Designing a minibinder for a bacterial methylated-DNA--protein-cysteine methyltransferase

The target, a DNA repair methyltransferase: MNYYTIMESPIDPLLLTSDGEHLTGLYMDVHNYLPHMKETWVHDPSRFTETISQLKAYFAKELYQFDLPLKATGTAFQEKVWQLLTTISYGETVSYKSIAERIQSPKAVRAVGLANGKNPISIIIPCHRVIGANGKLVGYGGGLPRKQWLLAHETKQSELPGL

The starting minibinder, 85 residues long: MSLEEKVERLEGYIRRYRDSAEWLAEQIEKFKKEVDYAINEGDDDDVINLKYILEDFEFELGEMEEILNFIIETFEEIKEAVKEL

Folding the sequences together gives this model.
């Protein structure tokens, strides 16, 4: 059975999806998906209570690591990349090249970028923490402004652009 | 669902399908260069990279197929709704 709900956030409404046991998706372009989901999926906010609580704490800068049952479905390569993304700490970034090296496929940088952009559980699987070698923001499915917002959100207070 | 809402839903599916096709076109242009490199200069790791990229394309094509089915279904719903006017 497929479940969904929508929550408000600082970066737009978030669409949350679940199979009843695991969080399976977090999407930012709600309007593209909602009409279909209303017809075929079960709207049930009660299945997302813990997820919503943690997301609210994250946006309030009170949570730095998510602890939720996740199931991100894709190719074996995609899932390997997404699993590694979960090891990137709050407020840190890594390069696409570093991820390719960590999965022992050092020449697969572009394939890593594609997998990063296809992440089905945005924010919680932190694909926004992966950047290009020269600091360019590439391969983010939620768009560059949302990636920039999330990175700025995770910046320590002493590092805020206040000048 | 009203006829206007069905048409709006169809418009959304068509936009998603178009965006996926445009993404694939861009990726194919890059892929041509990567194939050329893997054949002429690369090693087994470069071929493995090609295989990972192809898996990603195949996943996208599966998404597009599903969206196309939604387009067809929504179009049929609109045809039936228009008959009832």
């Amino acid at each position: 059975m497929n479940y969904y709900t929508i929550m408000e956030s600082p970066i737009d409404p978030l669409l949350l999806t679940s199979d009843g046991e695991h969080l399976t998706g977090l999407y930012m372009d709600v309007h593209n998906y909602l009409p279909h989901m209303k017809e075929t999926w079960v709207h049930d906010p009660s299945r997302f209570t813990e997820t919503i609580s943690q997301l609210k704490a994250y946006f309030a800068k009170e949570l730095y690591q998510f602890d939720l049952p996740l199931k991100a479905t894709g190719t074996a390569f995609q899932e390997k990349v997404w699993q590694l993304l979960t090891t990137i700490s709050y407020g840190e970034t890594v390069s696409y090249k570093s991820i390719a090296e960590r999965i022992q496929s050092p020449k697969a940088v572009r394939a890593v970028g594609l997998a990063n952009g296809k992440n089905p559980i945005s924010i919680i699987i932190p694909c926004h923490r992966v950047i290009g070698a020269n600091g360019k923001l590439v391969g983010y499915g939620g768009g560059l402004p949302r990636k920039q917002w999330l990175l700025a959100h995770e910046t320590k207070q002493s590092e805020l652009p206040g000048l | 669902m009203s006829l206007e809402e069905k048409v709006e839903r169809l418009e959304g599916y068509i936009r998603r399908y178009r965006d996926s096709a445009e993404w694939l076109a861009e990726q194919i242009e890059k892929f041509k260069k990567e194939v050329d490199y893997a054949i002429n200069e690369g090693d087994d790791d470069d071929v493995i990279n090609l295989k990972y990229i192809l898996e990603d394309f195949e996943f996208e094509l599966g998404e597009m197929e599903e969206i196309l089915n939604f387009i067809i279904e929504t179009f049929e719903e609109i045809k039936e709704a228009v008959k009832e006017l």

The binder lays two helices across a mostly helical site. Target residues Asn32 to Glu39 form one patch, Gly74, Phe77 and Gln78 another, and a third mixes positively charged Lys107, Arg110 and Lys118 with nonpolar Ala108, Ala111 and Leu114. Every verdict on binding is a prediction from a modelled interface, with neither structures nor outcomes measured. Each candidate is made from, and compared with, the best design so far, called the template.

1. Q: What happens if we change the binder's lysine 30 to tryptophan? A: The candidate is expected to be a much weaker binder. Lys30, on the first helix, lies against target Arg110, whereas the Trp30 variant has no reliable placement on the target. A rigid double ring may not fit where a flexible chain does.

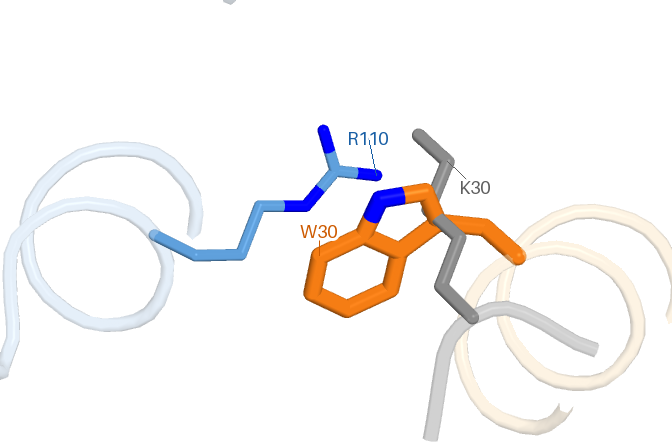
Binder lysine 30 to tryptophan beside target Arg110, with the old side chain gray, the new one orange and the target blue. Each close-up shows one of several predicted models, with close polar atoms joined by dashes; the text follows the consensus of the predictions, so the two can differ.

2. Q: How about glutamine 27 to histidine, one turn away? A: This too is expected to be a much weaker binder. The template's Gln27 hydrogen-bonds to target Arg110. Histidine may be unable to reproduce that geometry, although the modelled complex is too uncertain to show it.

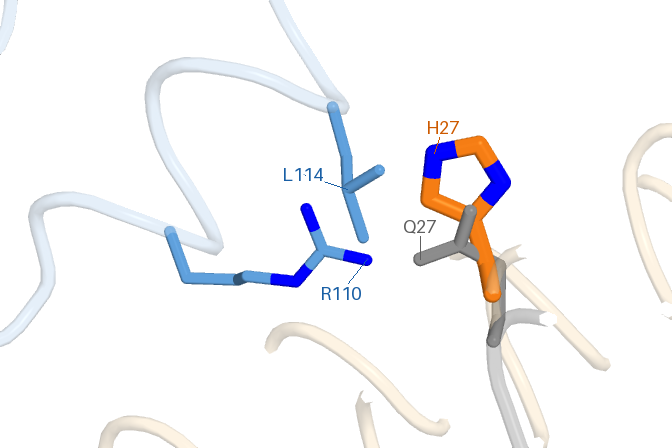
Binder glutamine 27 to histidine, with target Arg110 and Leu114.

3. Q: On the binder's second helix, what does aspartate 56 to lysine do? A: We expect a much weaker binder. Asp56 hydrogen-bonds to target Gln78, touches Leu114 and forms a salt bridge with Lys118. With lysine, no dependable arrangement emerges, plausibly because a long, positive side chain is both crowded and repelled beside target Lys118.

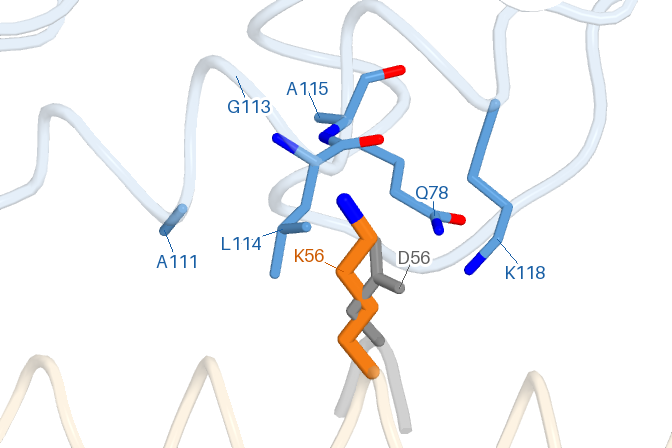
Binder aspartate 56 to lysine, overlaid on the template's pose, near target Gln78, Leu114 and Lys118.

4. Q: Suppose we combine phenylalanine 59 to tryptophan with glutamate 63 to glutamine? A: The result is expected to be a stronger binder, and it becomes the template. On the second helix, Phe59 meets only target Gly74, while Trp59 spreads along the target loop of Thr73, Gly74 and Thr75. Binder position 63 makes no lasting contact in either form. The broader ring is a tempting explanation, but neither mutation is tested alone.

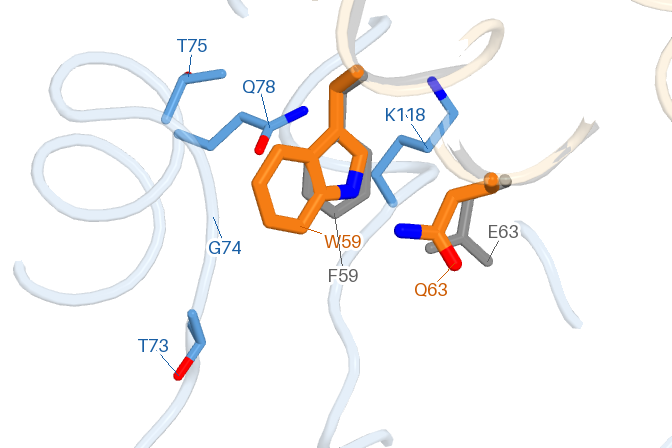
Binder phenylalanine 59 to tryptophan and glutamate 63 to glutamine, with target Thr73, Gly74, Thr75, Gln78 and Lys118.

5. Q: Further along that helix, how does phenylalanine 70 to proline fare? A: It is expected to give a weaker binder. Phe70 rests on target His36. Pro70 has no stable partner, and the hydrogen bond from binder Asp56 to target Gln78 also disappears. Proline lacks a backbone amide hydrogen, so a disturbed helix could explain that distant loss.

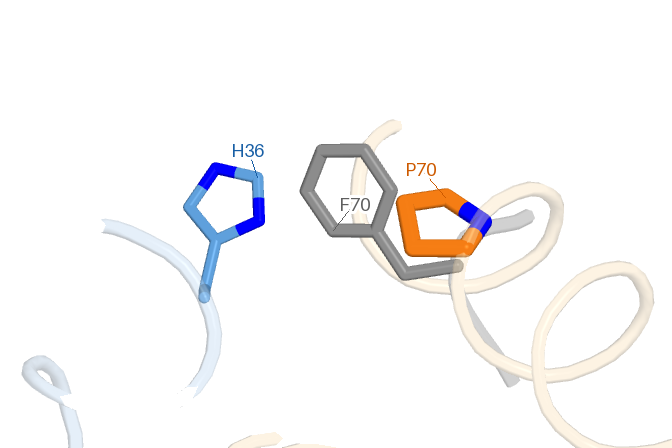
Binder phenylalanine 70 to proline, with target His36.

6. Q: What would you predict for aspartate 56 to histidine? A: This candidate is expected to be a weaker binder. His56 keeps the hydrogen bond to target Gln78 and touches Leu114 and Lys118, but the salt bridge is gone. Binder Trp59 trades target Thr73 for Lys118, while binder Trp23 and Tyr52 lose target Lys118 and Ala108, respectively. These shifts suggest that the ring's bulk unsettles its neighbours.

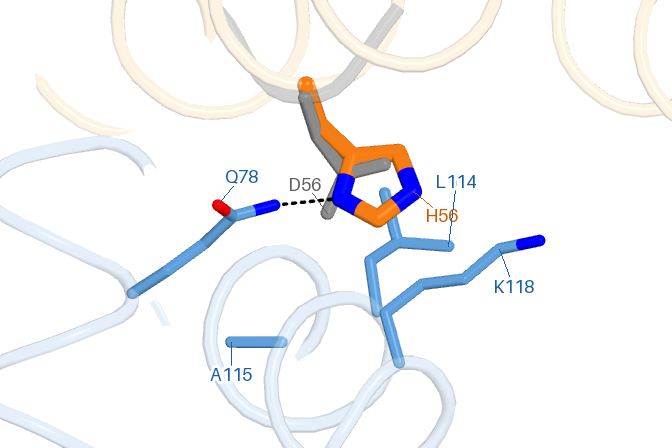
Binder aspartate 56 to histidine among target Gln78, Leu114, Ala115 and Lys118.

7. Q: Back on the first helix, what follows from tyrosine 13 to leucine? A: Binding is expected to be about as strong as before, and the template keeps tyrosine. Tyr13 both leans on target His36 and hydrogen-bonds to it. Leu13 retains only the packing, which suggests that the hydrogen bond adds little.

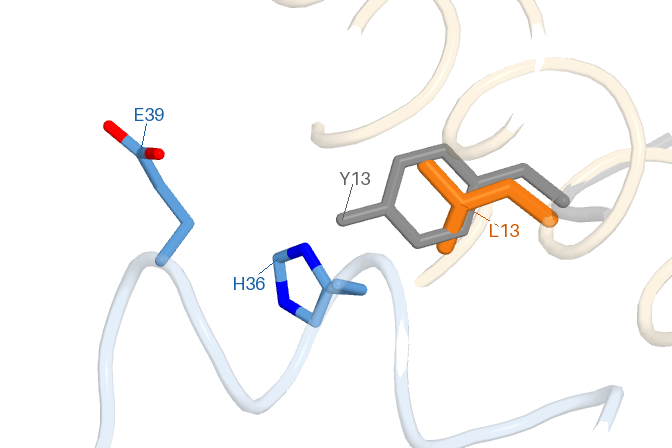
Binder tyrosine 13 to leucine, with target His36 and Glu39.

8. Q: And if we change aspartate 56 to alanine? A: The candidate is expected to be a stronger binder, so Ala56 joins the template. It gives up the hydrogen bond to target Gln78, the contact with Leu114 and the salt bridge with Lys118, and only grazes Thr75 and Gln78. The contacts do not explain the gain. Perhaps stripping water from aspartate costs more than its bonds repay. A preference for something small and uncharged would also fit the lysine and histidine results.

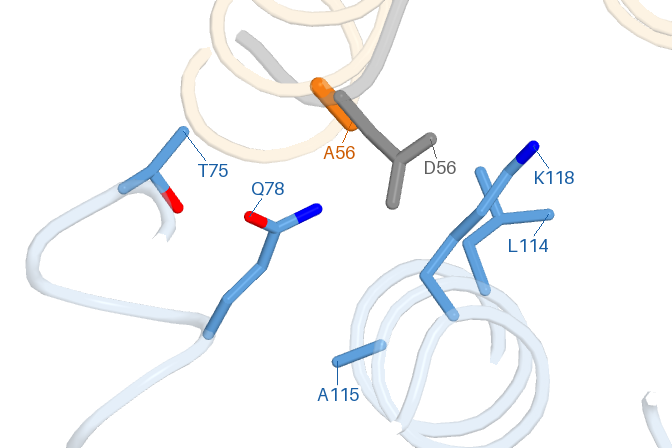
Binder aspartate 56 to alanine among target Thr75, Gln78, Leu114, Ala115 and Lys118.

9. Q: What comes of glycine 12 to valine, in the first helix? A: We expect a stronger binder, and the mutation is carried forward. Gly12 hardly reaches target Asn32, whereas Val12 sits against both Asn32 and Pro35. The salt bridge from binder Arg9 to target Glu39 is lost, but filling this space with a nonpolar side chain seems to matter more.

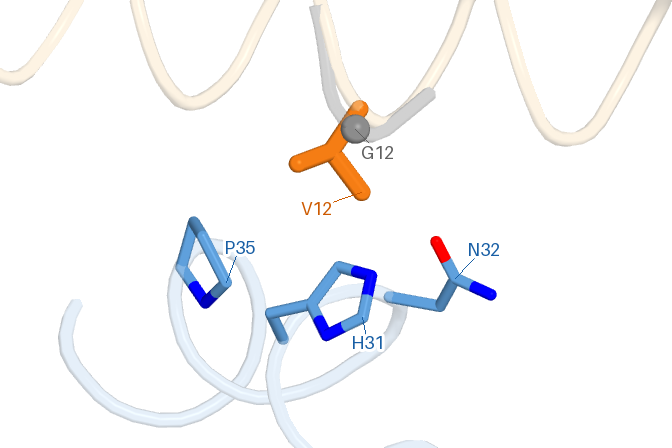
Binder glycine 12 to valine, with target His31, Asn32 and Pro35.

10. Q: How do asparagine 49 to aspartate and tryptophan 59 to asparagine work together? A: They are expected to make a much weaker binder. Asp49 still touches target Lys107 and Ala108 but lacks asparagine's hydrogen bond to the Ala111 backbone. Asn59 merely brushes target Thr75 and Gln78, giving up tryptophan's coverage of the loop. Binder Lys30 also comes near the similarly charged target Arg110, and binder Gln27 loses target Leu114. Either mutation, or both, could be responsible.

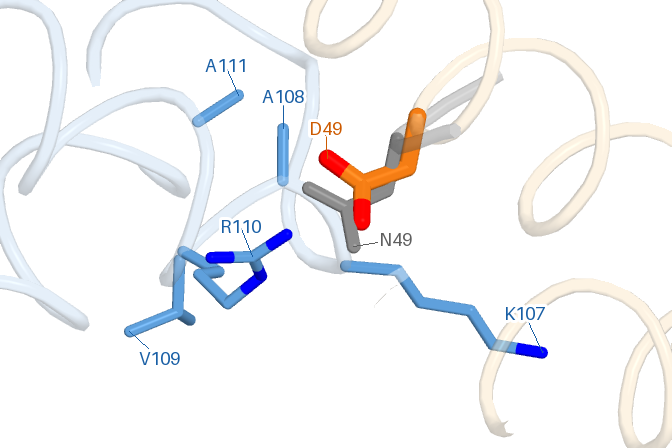
Binder asparagine 49 to aspartate beside target Lys107 through Ala111.

11. Q: What about isoleucine 53 to aspartate, in the second helix? A: This is expected to be a much weaker binder. Ile53 nestles against target Arg110, Ala111 and Leu114, while the variant cannot be positioned with any certainty. A charge is probably costly against this largely nonpolar surface, even with an arginine nearby.

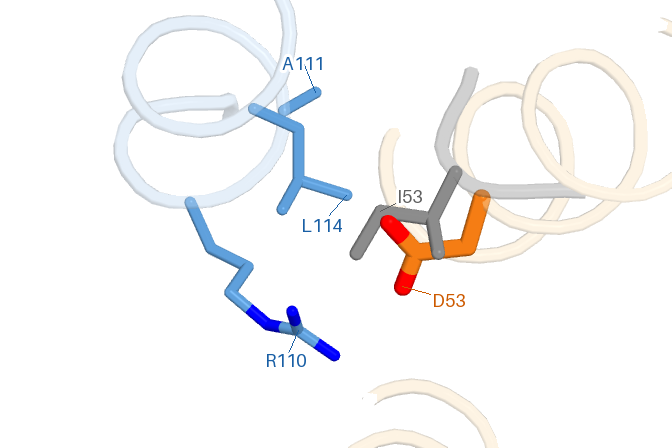
Binder isoleucine 53 to aspartate, overlaid on the template's pose, with target Arg110, Ala111 and Leu114.

12. Q: Where does glutamate 34 to aspartate leave us? A: The candidate is expected to be a comparable binder, and Glu34 stays. From the first helix, either acid touches target Arg110 and forms a salt bridge with it. A backbone hydrogen bond between binder Gln27 and that arginine is lost, but the preserved charge pair appears sufficient.

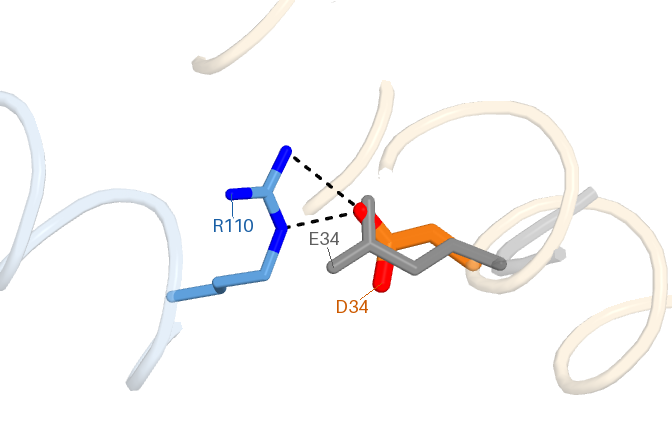
Binder glutamate 34 to aspartate, with target Arg110.

13. Q: What is the effect of tyrosine 52 to asparagine? A: A much weaker binder is expected. Tyr52, on the second helix, lies against target Phe77 and Ala108, and with Asn52 no trustworthy complex emerges. A short polar amide presumably cannot replace an aromatic ring against these nonpolar residues.

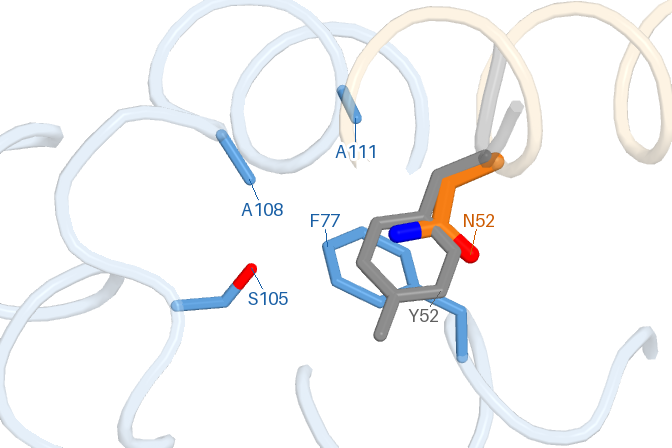
Binder tyrosine 52 to asparagine, with target Phe77, Ser105, Ala108 and Ala111.

14. Q: How does isoleucine 53 to threonine compare with the template? A: It is expected to be a weaker binder. Thr53 only skims isoleucine's partners, target Arg110, Ala111 and Leu114. Binder Asn49 also loses target Lys107, and binder Tyr52 loses target Ala108. Threonine is branched like isoleucine and uncharged, which may be why it costs less than aspartate, but it seems too small and polar here.

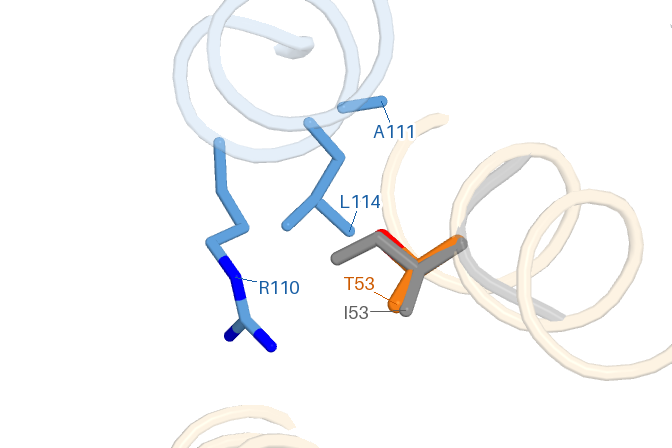
Binder isoleucine 53 to threonine, with target Arg110, Ala111 and Leu114.

15. Q: What if we change asparagine 49 to tyrosine? A: We expect a much weaker binder, and the template stands. Asn49 fits against target Lys107 and Ala108 and hydrogen-bonds to the Ala111 backbone. The variant's position on the target is unresolved, but a large ring may well be too bulky so close to the target's main chain.

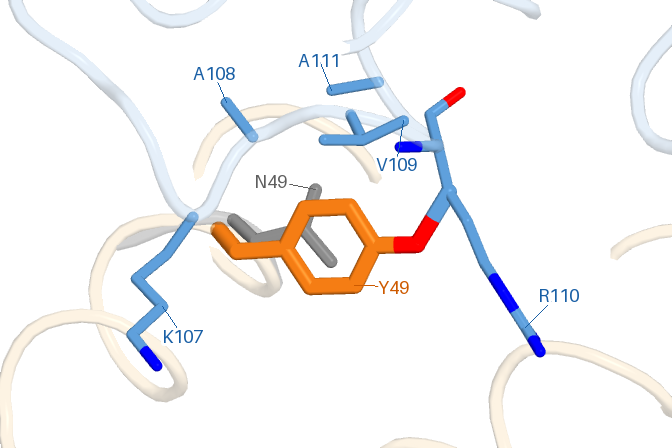
Binder asparagine 49 to tyrosine beside target Lys107 through Ala111.

The best design carries glycine 12 to valine, aspartate 56 to alanine, phenylalanine 59 to tryptophan and glutamate 63 to glutamine. It has a confidently modelled interface and is expected to be a much stronger binder than the starting design.

Its sequence: MSLEEKVERLEVYIRRYRDSAEWLAEQIEKFKKEVDYAINEGDDDDVINLKYILEAFEWELGQMEEILNFIIETFEEIKEAVKEL

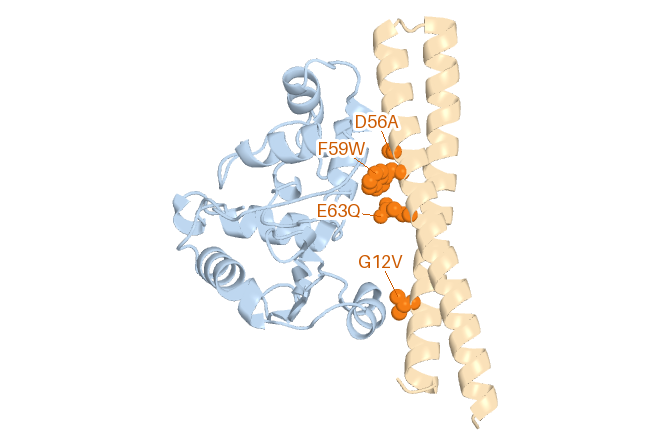
The whole final complex, with the target pale blue, the binder pale orange and the side chains that differ from the start as orange spheres.

What, then, does this target want? The predictions favor a nonpolar core on the binder's second helix, with Tyr52 against target Phe77 and Ala108, and Ile53 against target Arg110, Ala111 and Leu114. Beside these they favor a compact Asn49 bonded to the target backbone and a small, uncharged residue at binder position 56. Binder Trp59 covers the target loop around Gly74, though its predicted benefit is seen only together with Gln63.

On the binder's first helix, the predictions favor Val12 against target Asn32 and Pro35, and keeping Gln27 and Lys30 beside target Arg110. Binder position 34 accepts either acid. Against target His36, binder position 13 accepts tyrosine or leucine, and Phe70 is preferred over proline. The predictions argue against the rings tried at binder positions 27, 30 and 49, bulk or charge at 56, and small polar residues at 52 and 53.